The target was a CdiI immunity protein domain-containing protein from the Vibrio harveyi group, and the sequence used may represent one domain of it.

Target sequence: MTLKHPYSEVDFNVTAAFCLGGFNIYDREESLGEYLDQFDPNDYEQLSILLDERLFESRMKNGYLPEHKKVIMNVLKEALIDEDYDFEAILQDDDDHYFCLPWDWIIENPRGFFEFVYLKMYEKWAELIVADGLTVTKPEEISSIANN

The starting design was a 94-residue minibinder: RRLRKRRRDGSSSIARIKIELRSDGSVVADIELISPSGVIRSRAFSEAELYKVVIEHAAAGADIELHSDSPELADELKDQVSGVFGGIPVLIRA

Structure prediction before any mutation:
């Protein structure tokens, strides 16, 4: 049985870029873009605040079941264990898909950025996923696999 | 350096969604699906229905235009849909 979006028959297919939705300033440059430009995405304390606001505390995310959260984490994990995955590429502006990050954001360590995102997802979601009888990979296990 | 990104032209359909956040916190949205075959109108009476409609139209290849009296609600919806599709078919209009 294929996992569907909440309340829908559309297949739930996501990528490692899922977390970037809240940072996409396309067509909201003067509002969201100006706000986000006040933050340094390379300072993980500031990034944590933004992830809470834009990813974890969104009212629309409340429809996601533990199974959806596991899928989101798993696609990011699969990218992180792939040494050749190009995290720089998914951060690039993409006019054909109406995507751009804040103008002043220069993410110095793209893979490290997504490793931190996975850590925060684990902190926020792991207990919910396990309580539903599902498994979830610990962040330190991902680092061990990628290095080996 | 550009302040605006070029919009994708040539989409075969547009879902124009007008969102009203009522004083009791409930959401109502008027939806127009505009395609070469005509216009289909509908309404959503909850955030769940609105999310469902946006996801279904975006998955079918429509550009989504959001017109909302709540900037925060439109932003949250765009955030979520943008993350799902690895980019966005969702545009926000004031």
């Amino acid at each position: 049985m294929t996992l569907k979006h909440p309340y829908s028959e559309v297949d739930f297919n996501v990528t490692a870029a899922f977390c970037l939705g809240g940072f996409n300033i396309y067509d909201r440059e003067e509002s969201l873009g100006e706000y986000l430009d006040q933050f340094d995405p390379n300072d993980y304390e500031q990034l944590s605040i933004l992830l809470d606001e834009r990813l974890f505390e969104s009212r629309m995310k409340n429809g996601y079941l533990p199974e959806h959260k596991k899928v989101i984490m798993n696609v990011l994990k699969e990218a992180l264990i792939d040494e050749d995955y190009d995290f720089e590429a998914i951060l690039q502006d993409d006019d054909d898909h109406y995507f751009c990050l804040p103008w002043d954001w220069i993410i110095e360590n793209p893979r490290g950025f997504f490793e931190f995102v996975y850590l925060k997802m684990y902190e926020k979601w792991a207990e919910l996923i396990v309580a539903d009888g599902l498994t979830v990979t610990k962040p330190e296990e991902i680092s061990s696999i990628a290095n080996n | 350096r550009r302040l605006r990104k070029r919009r994708r032209d040539g989409s075969s359909s547009i879902a124009r969604i007008k969102i009203e956040l009522r004083s009791d916190g409930s959401v109502v949205a008027d939806i127009e699906l505009i395609s070469p075959s005509g216009v289909i109108r509908s309404r959503a009476f909850s955030e769940a229905e609105l999310y469902k409609v946006v996801i279904e139209h975006a998955a079918a290849g429509a550009d989504i235009e959001l017109h909302s009296d709540s900037p925060e609600l439109a932003d949250e919806l765009k955030d979520q849909v943008s993350g799902v599709f690895g980019g966005i078919p969702v545009l926000i209009r004031a």

The site on the target was made largely of loops. It took in the stretch from His5 to Val10, a helical patch from Phe18 to Gly22, the loop from Asn24 to Arg28, the helical Arg54 and the loop from Ser58 to Tyr64, and residues around Tyr98. The binder faced it mainly with two helices. All structures and binding outcomes described here were computed, and none was measured. Each design made one or more replacements in the parent, meaning the best binder up to that point, and was compared with it.

## Design 1: R6Y

The predicted consequence of R6Y was stronger binding. In a loop near the binder's N-terminus, Arg6 had only grazed the target's Tyr98, and the tyrosine grazed both Tyr26 and Tyr98. A ring may suit these aromatic neighbors, but such faint contacts did little to explain the gain, particularly as binder Glu56 stopped packing against target Val10. R6Y was carried forward.

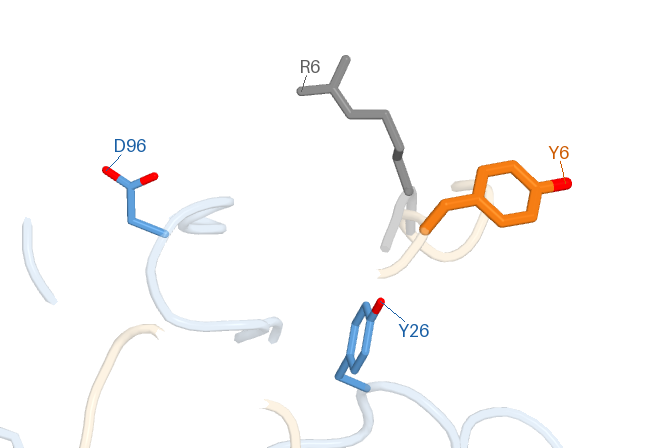
R6Y beside target Tyr26 and Asp96, with the old side chain in gray, the new one in orange and the target's residues in blue. Only one of the repeated predictions is pictured each time, with dashes for its possible hydrogen bonds; the description keeps to bonds found in a majority of the models.

## Design 2: G83D

In the modelled complex, the G83D variant bound less favorably than the parent. Gly83, in the binder's second helix, had made scant contact with target Phe18 and Gly21. The aspartate packed against the target's Phe18 and Arg59, hydrogen-bonded to the Gly21 backbone and formed a salt bridge with Arg59. Meanwhile binder Glu47 lost its own bridge to Arg59 and its packing on Arg59 and Met60, although binder Glu76 gained a bridge to Lys61. The new acid may have taken over a partner that was already engaged. The parent was retained.

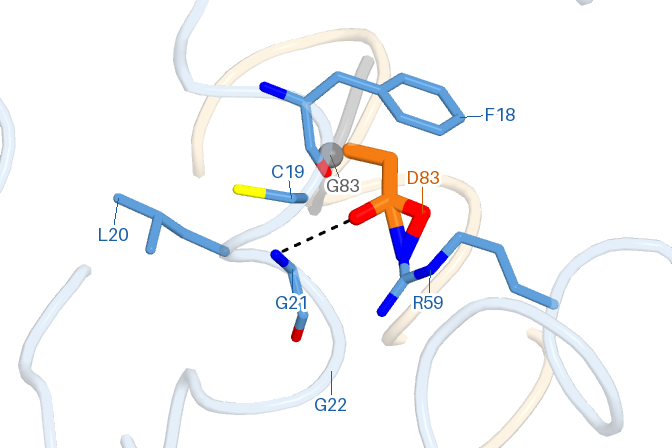
G83D with target Phe18 through Gly22 and Arg59.

## Design 3: G25E, Y51Q and K78F

The variant combining G25E, Y51Q and K78F was dropped, with far worse predicted binding. In the binder's first helix, Tyr51 had hydrogen-bonded to target His5 and Tyr64 and packed on Pro6, whereas glutamine only packed on Tyr7. In the second helix, phenylalanine lay against target Asn24 and Arg28 but could not make the hydrogen bond from Lys78 to the Tyr26 backbone. Binder Glu25, in the second strand, found no lasting partner. The whole binder shifted, and its Glu47 left target Arg59. Losing polar anchors on both helices was a plausible cause, though the replacements could not be judged separately.

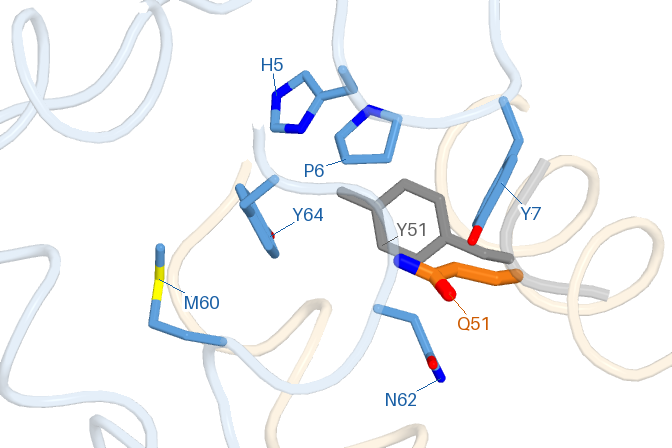
Y51Q among target His5, Pro6, Tyr7, Met60, Asn62 and Tyr64.

## Design 4: S82R

Following S82R, the binder was predicted to hold the target far less tightly. Ser82, in the second helix, had sat against target Gly21 and hydrogen-bonded to Asn24. Arginine gave up both and reached out to the target's Tyr26 backbone, Asp27 and Tyr98, making a hydrogen bond, a salt bridge and a packing contact respectively. Binder Glu47 again lost target Arg59. A helix lying close against a glycine probably needs a small side chain here, and the more distant contacts did not compensate. The parent stayed.

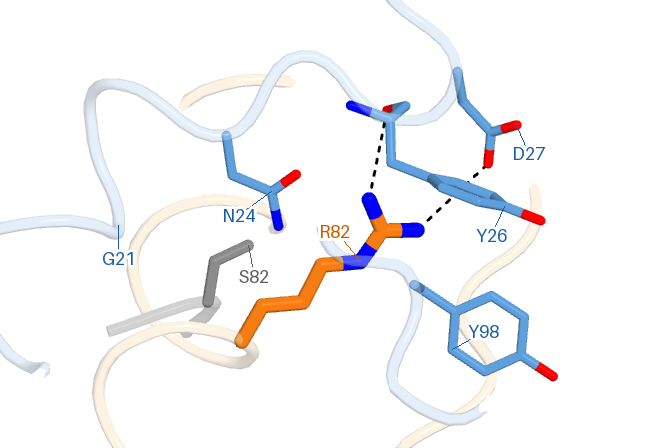
S82R with target Gly21, Asn24, Tyr26, Asp27 and Tyr98.

## Design 5: G83D, P89R and L91R

Together, G83D, P89R and L91R strengthened predicted binding. Binder Asp83 again engaged target Phe18, the Gly21 backbone and Arg59. In the loop after the second helix, Arg89 preserved the proline's packing on target Tyr98 and added a salt bridge to Asp27. In the fifth strand, Leu91 had packed on that aspartate, and Arg91 hardly reached it.

Since G83D alone had been unfavorable, the gain presumably depended on one or both arginines, or on the combination. The new bridge to Asp27 was a candidate, but it was not isolated. All three replacements entered the parent.

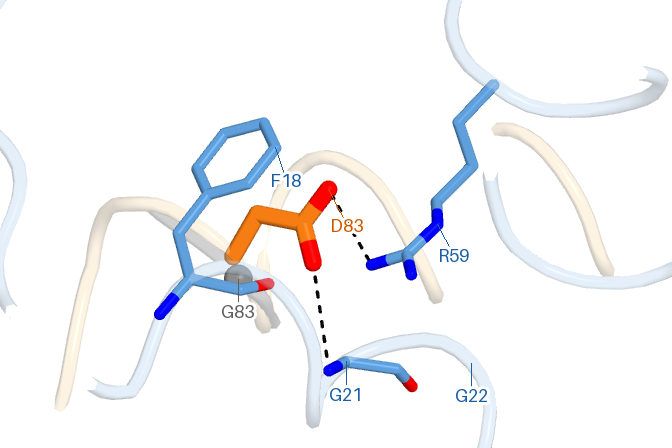
G83D beside target Phe18, Gly21, Gly22 and Arg59.

## Design 6: F85I

Simulations predicted that the F85I variant would bind less favorably than the parent. Phe85, in the binder loop just past the second helix, had lightly brushed target His5 and Val10. Isoleucine instead packed on the target's Thr15 and Ile90, while binder Asp83 and Val84 both lost their packing on target Phe18. Such different partners suggested that the binder had been reseated, so the ring may have been supporting its placement despite making little direct contact. Phe85 was kept.

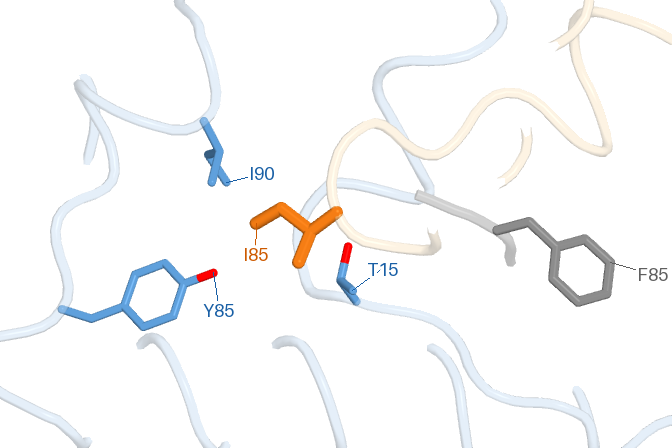
F85I with target Thr15, Tyr85 and Ile90, the old binder being laid onto the new pose.

## Design 7: R89Y

The R89Y variant was predicted to bind far worse and was set aside. Binder Arg89 had bridged to target Asp27 and packed on Tyr98. Tyrosine replaced the bridge with a hydrogen bond and packed on the target's Tyr26, Asp27 and Tyr98, while binder Tyr51 lost its contact with target Tyr7. The local contacts looked reasonable and did not account for so large a fall. The long, rigid ring may have fitted this loop position poorly.

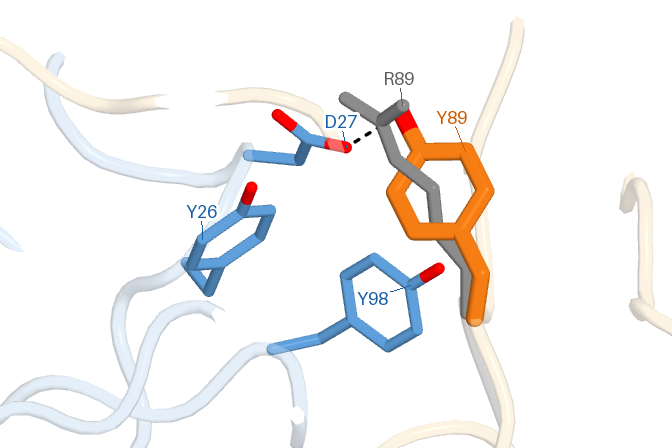
R89Y against target Tyr26, Asp27 and Tyr98.

## Design 8: R91H

After R91H, the binder was expected to bind much less tightly. Arg91 had been only marginally in touch with target Asp27, and histidine both packed on and hydrogen-bonded to target Tyr98. However, binder Arg89 lost its bridge to Asp27, and binder Tyr51 came off target Pro6. The histidine may have gained its contacts by disturbing the fit elsewhere. The parent was unchanged.

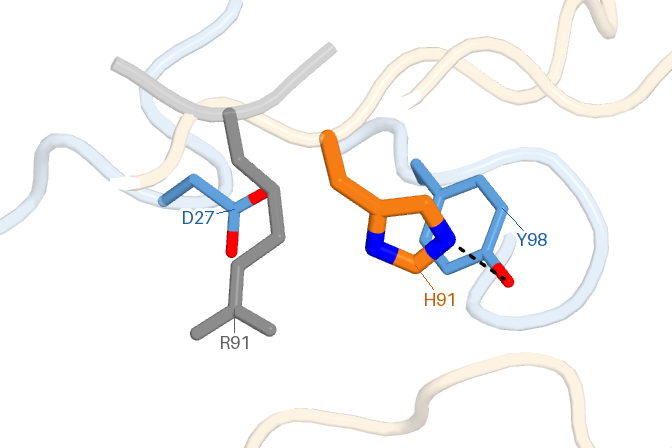
R91H near target Asp27 and Tyr98.

## Design 9: D9I

The computed effect of D9I was to leave binding about where it had been. Neither aspartate nor isoleucine at this position in the binder's N-terminal loop made steady contact with the target, which probably explained why so large a change in chemistry mattered so little. The replacement was not adopted.

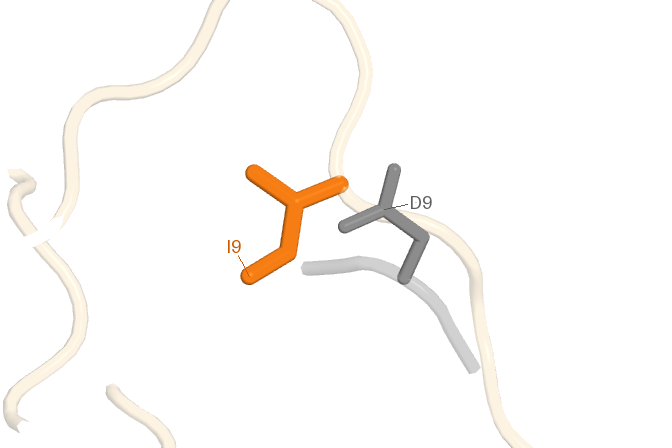
D9I, with no target residue close enough to be drawn.

## Design 10: Q80V

In complex with the target, the Q80V variant was predicted to bind more favorably than the parent. Gln80, in the binder's second helix, had packed on target Arg59 and hydrogen-bonded to Asn62. Valine packed on the target's Met60 and Lys61 instead. Around it, binder Leu73 gained contact with Met60, binder Glu47 packed on Arg59 again, and the backbone of binder Gly25 hydrogen-bonded to Arg59. A compact nonpolar side chain seemed to let this target loop settle against the binder, which may have outweighed the lost hydrogen bond. Q80V joined the parent.

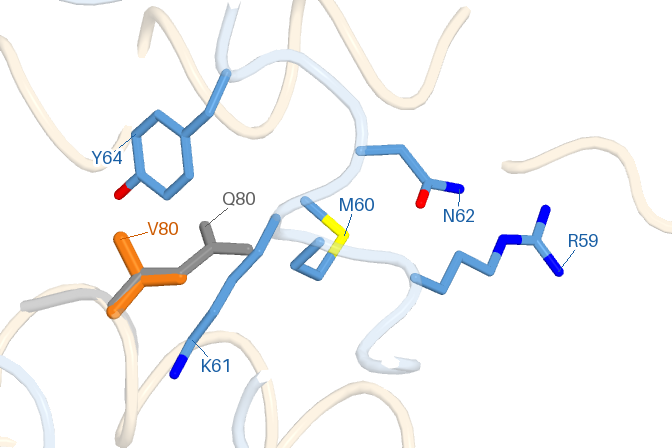
Q80V beside target Arg59, Met60, Lys61, Asn62 and Tyr64.

## Design 11: L77V

The L77V variant brought neither gain nor loss in predicted binding. Both leucine and valine packed on target Met60 from the second helix, and binder Leu50 also came into contact with that methionine in the variant. Either aliphatic side chain appeared sufficient to cover it. Leu77 remained.

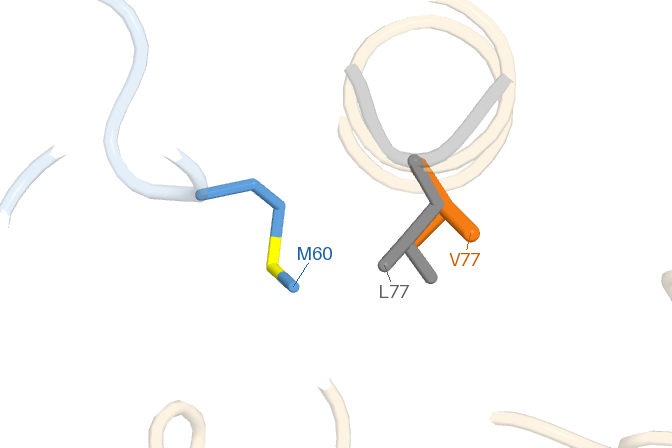
L77V against target Met60.

## Design 12: R89H

With R89H, the binder was predicted to bind about as tightly as the parent. Histidine kept the arginine's packing on target Tyr98 and exchanged the salt bridge to Asp27 for a hydrogen bond. The bridge itself therefore seemed dispensable. Tyrosine had made similar contacts and fared far worse, which pointed to size or geometry as the difference. The parent kept Arg89.

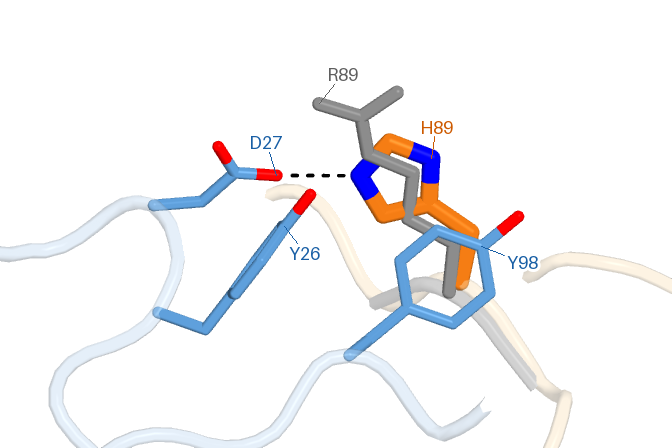
R89H with target Tyr26, Asp27 and Tyr98.

## Design 13: L21S, K78H and D79G

Combining L21S, K78H and D79G greatly weakened predicted binding. Binder Asp79, in the second helix, had packed on target Gly21 and Gly22 and formed salt bridges with Arg28 and Arg54. Glycine lost the bridges and most of the packing, and is also a poor helix former. Histidine at binder position 78 packed on target Asn24 and Arg28 without the lysine's bond to the Tyr26 backbone. In the first strand, Leu21 had only skimmed target Arg59, and serine made no steady contact. The second-helix changes were the likelier causes, but neither was isolated. None of the three was kept.

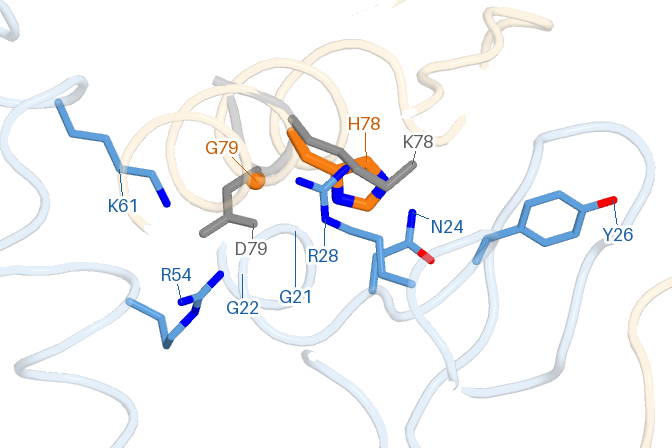
K78H and D79G with target Gly21, Gly22, Asn24, Tyr26, Arg28, Arg54 and Lys61.

## Design 14: R7H, L77F and D79L

The variant carrying R7H, L77F and D79L was computed to bind far less favorably than the parent. Binder loop position 7 had no steady target contact before or after, and Phe77 packed on target Met60 as leucine had. Leucine at binder position 79 packed on target Gly22 but could not pair with Arg28 or Arg54. Binder Asp75 picked up a bridge to Arg54, while binder Leu73 lost Met60. As in design 13, removing the acid from between the target's arginines was a likely cause, though the bulkier Phe77 may have contributed. The parent stood.

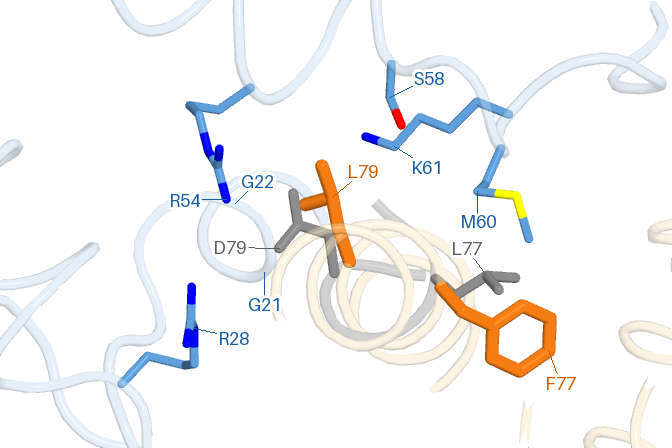
D79L and L77F with target Gly21, Gly22, Arg28, Arg54, Ser58, Met60 and Lys61.

## Design 15: A48E

The A48E variant was predicted to be no better and no worse than the parent. Alanine and glutamate both packed on target Tyr7 from the binder's first helix. The added carboxylate found no partner, so the position appeared to tolerate a longer side chain without profiting from it. Ala48 was retained.

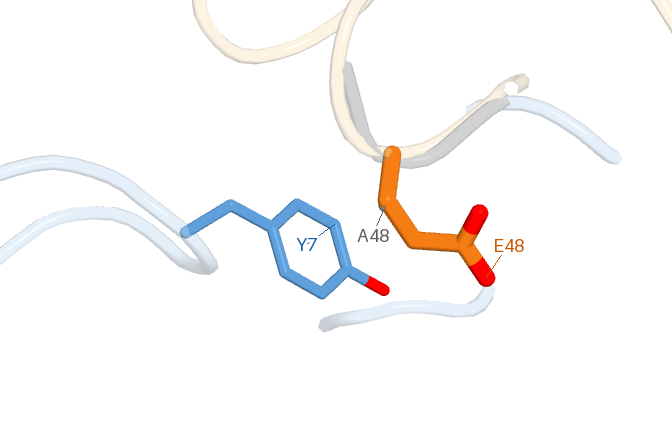
A48E beside target Tyr7.

## Design 16: R2K

Following R2K, predicted binding stayed about level with the parent. Binder Arg2 had no steady target contact, whereas lysine formed a salt bridge with target Asp93 and packed on Trp103. Contacts made by a presumably mobile chain end may be worth little. The replacement was not carried forward.

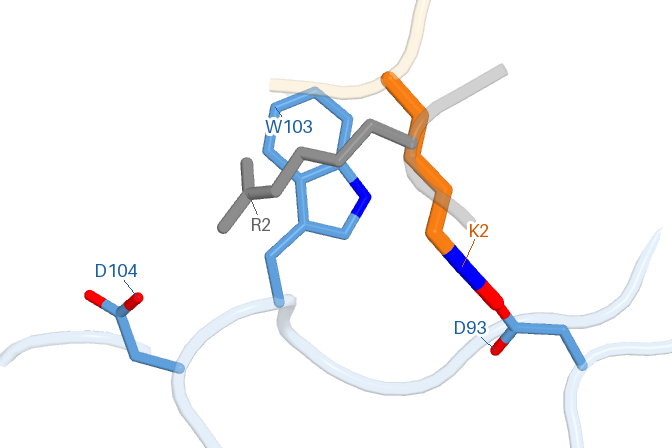
R2K near target Asp93, Trp103 and Asp104.

## Design 17: R1W, S26T and Y51F

The modelled consequence of R1W, S26T and Y51F was much weaker binding. Binder positions 1, at the chain end, and 26, in the second strand, had at most glancing contacts before and after. Binder Tyr51, by contrast, had hydrogen-bonded to target His5 and Tyr64 and packed on Pro6, Tyr7, Met60 and Tyr64. Phenylalanine, lacking the hydroxyl, kept only Tyr7. The binder moved, and its Gly25 and Glu47 lost target Arg59. The resemblance to design 3 suggested that the hydroxyl helped fix the binder's position, although Tyr51 was never replaced alone. The parent was kept.

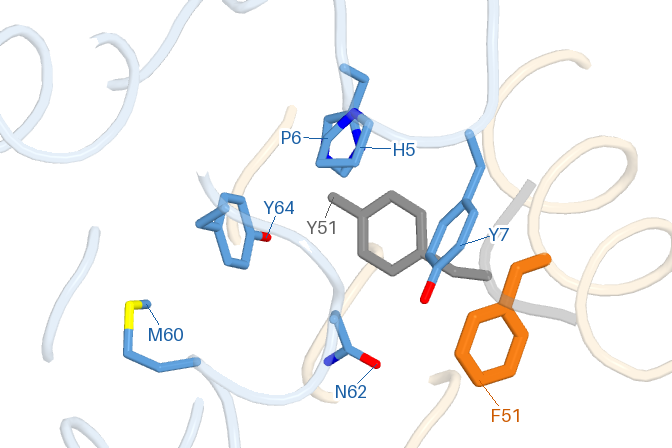
Y51F among target His5, Pro6, Tyr7, Met60, Asn62 and Tyr64.

## Design 18: K78E

In simulations of the complex, the K78E variant was predicted to bind far less favorably than the parent. Binder Lys78 had sat close to the like-charged target Arg28, and glutamate turned that apparent repulsion into a salt bridge. It also gave up the hydrogen bond to the target's Tyr26 backbone, and binder Arg89 lost its bridge to Asp27. Phenylalanine and histidine at position 78 had lost the same backbone bond, so donating it probably mattered more than matching the charge of Arg28. Lys78 stayed.

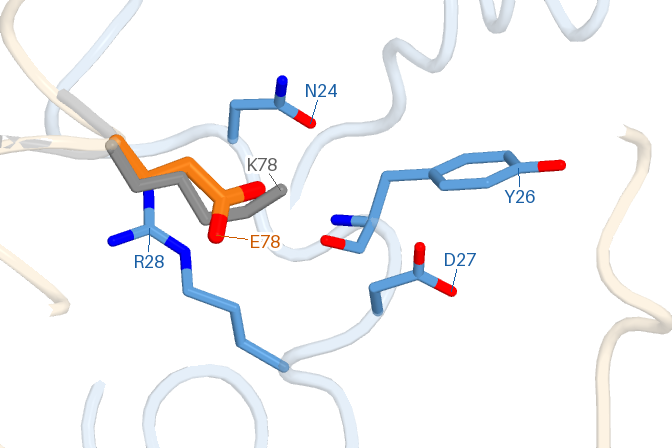
K78E with target Asn24, Tyr26, Asp27 and Arg28.

## The final design

The best binder was design 10, carrying R6Y, Q80V, G83D, P89R and L91R. It was predicted to bind far better than the starting design, and its interface was modelled with confidence.

Final sequence: RRLRKYRRDGSSSIARIKIELRSDGSVVADIELISPSGVIRSRAFSEAELYKVVIEHAAAGADIELHSDSPELADELKDVVSDVFGGIRVRIRA

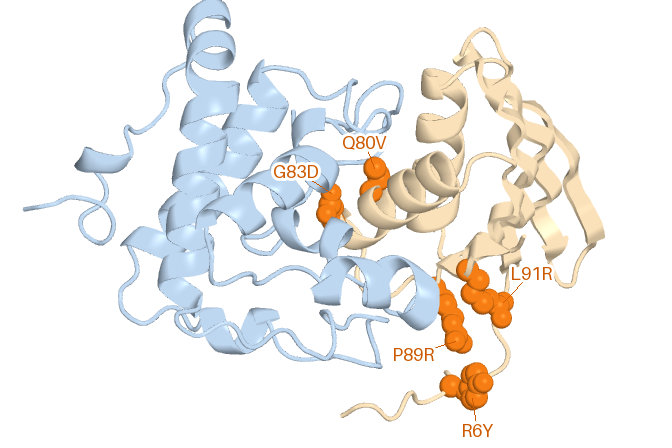
The whole final complex, with the target in pale blue, the binder in pale orange and the side chains that differ from the start as orange spheres.

## What the predictions favored

The binder's second helix carried much of the interface. The predictions favored Lys78 as a donor to the target's Tyr26 backbone, a small polar Ser82 against Gly21 and Asn24, and compact nonpolar Val80 against Met60 and Lys61, with leucine or valine at position 77. An acid at position 79, paired with target Arg28 and Arg54, also appeared important, though it was only replaced in combinations. Binder Asp83 and Val84 covered target Phe18. Asp83 ended up bridging to Lys61, but had helped only, if at all, alongside other replacements.

On the first helix, the predictions supported keeping Tyr51 bonded to target His5 and Tyr64, and Glu47 paired with Arg59. Beyond the second helix they favored Phe85, arginine or histidine at position 89 against target Asp27 and Tyr98, and arginine over histidine at position 91. Tyrosine was preferred to arginine at position 6 for reasons the contacts left unclear, while the replacements at positions 2, 9 and 48 made little difference.

The predictions argued against arginine at binder position 82, tyrosine at 89, glutamate at 78, and combinations that removed Tyr51 or Asp79. A new salt bridge was not enough to improve predicted binding, particularly when it came at the expense of an existing anchor.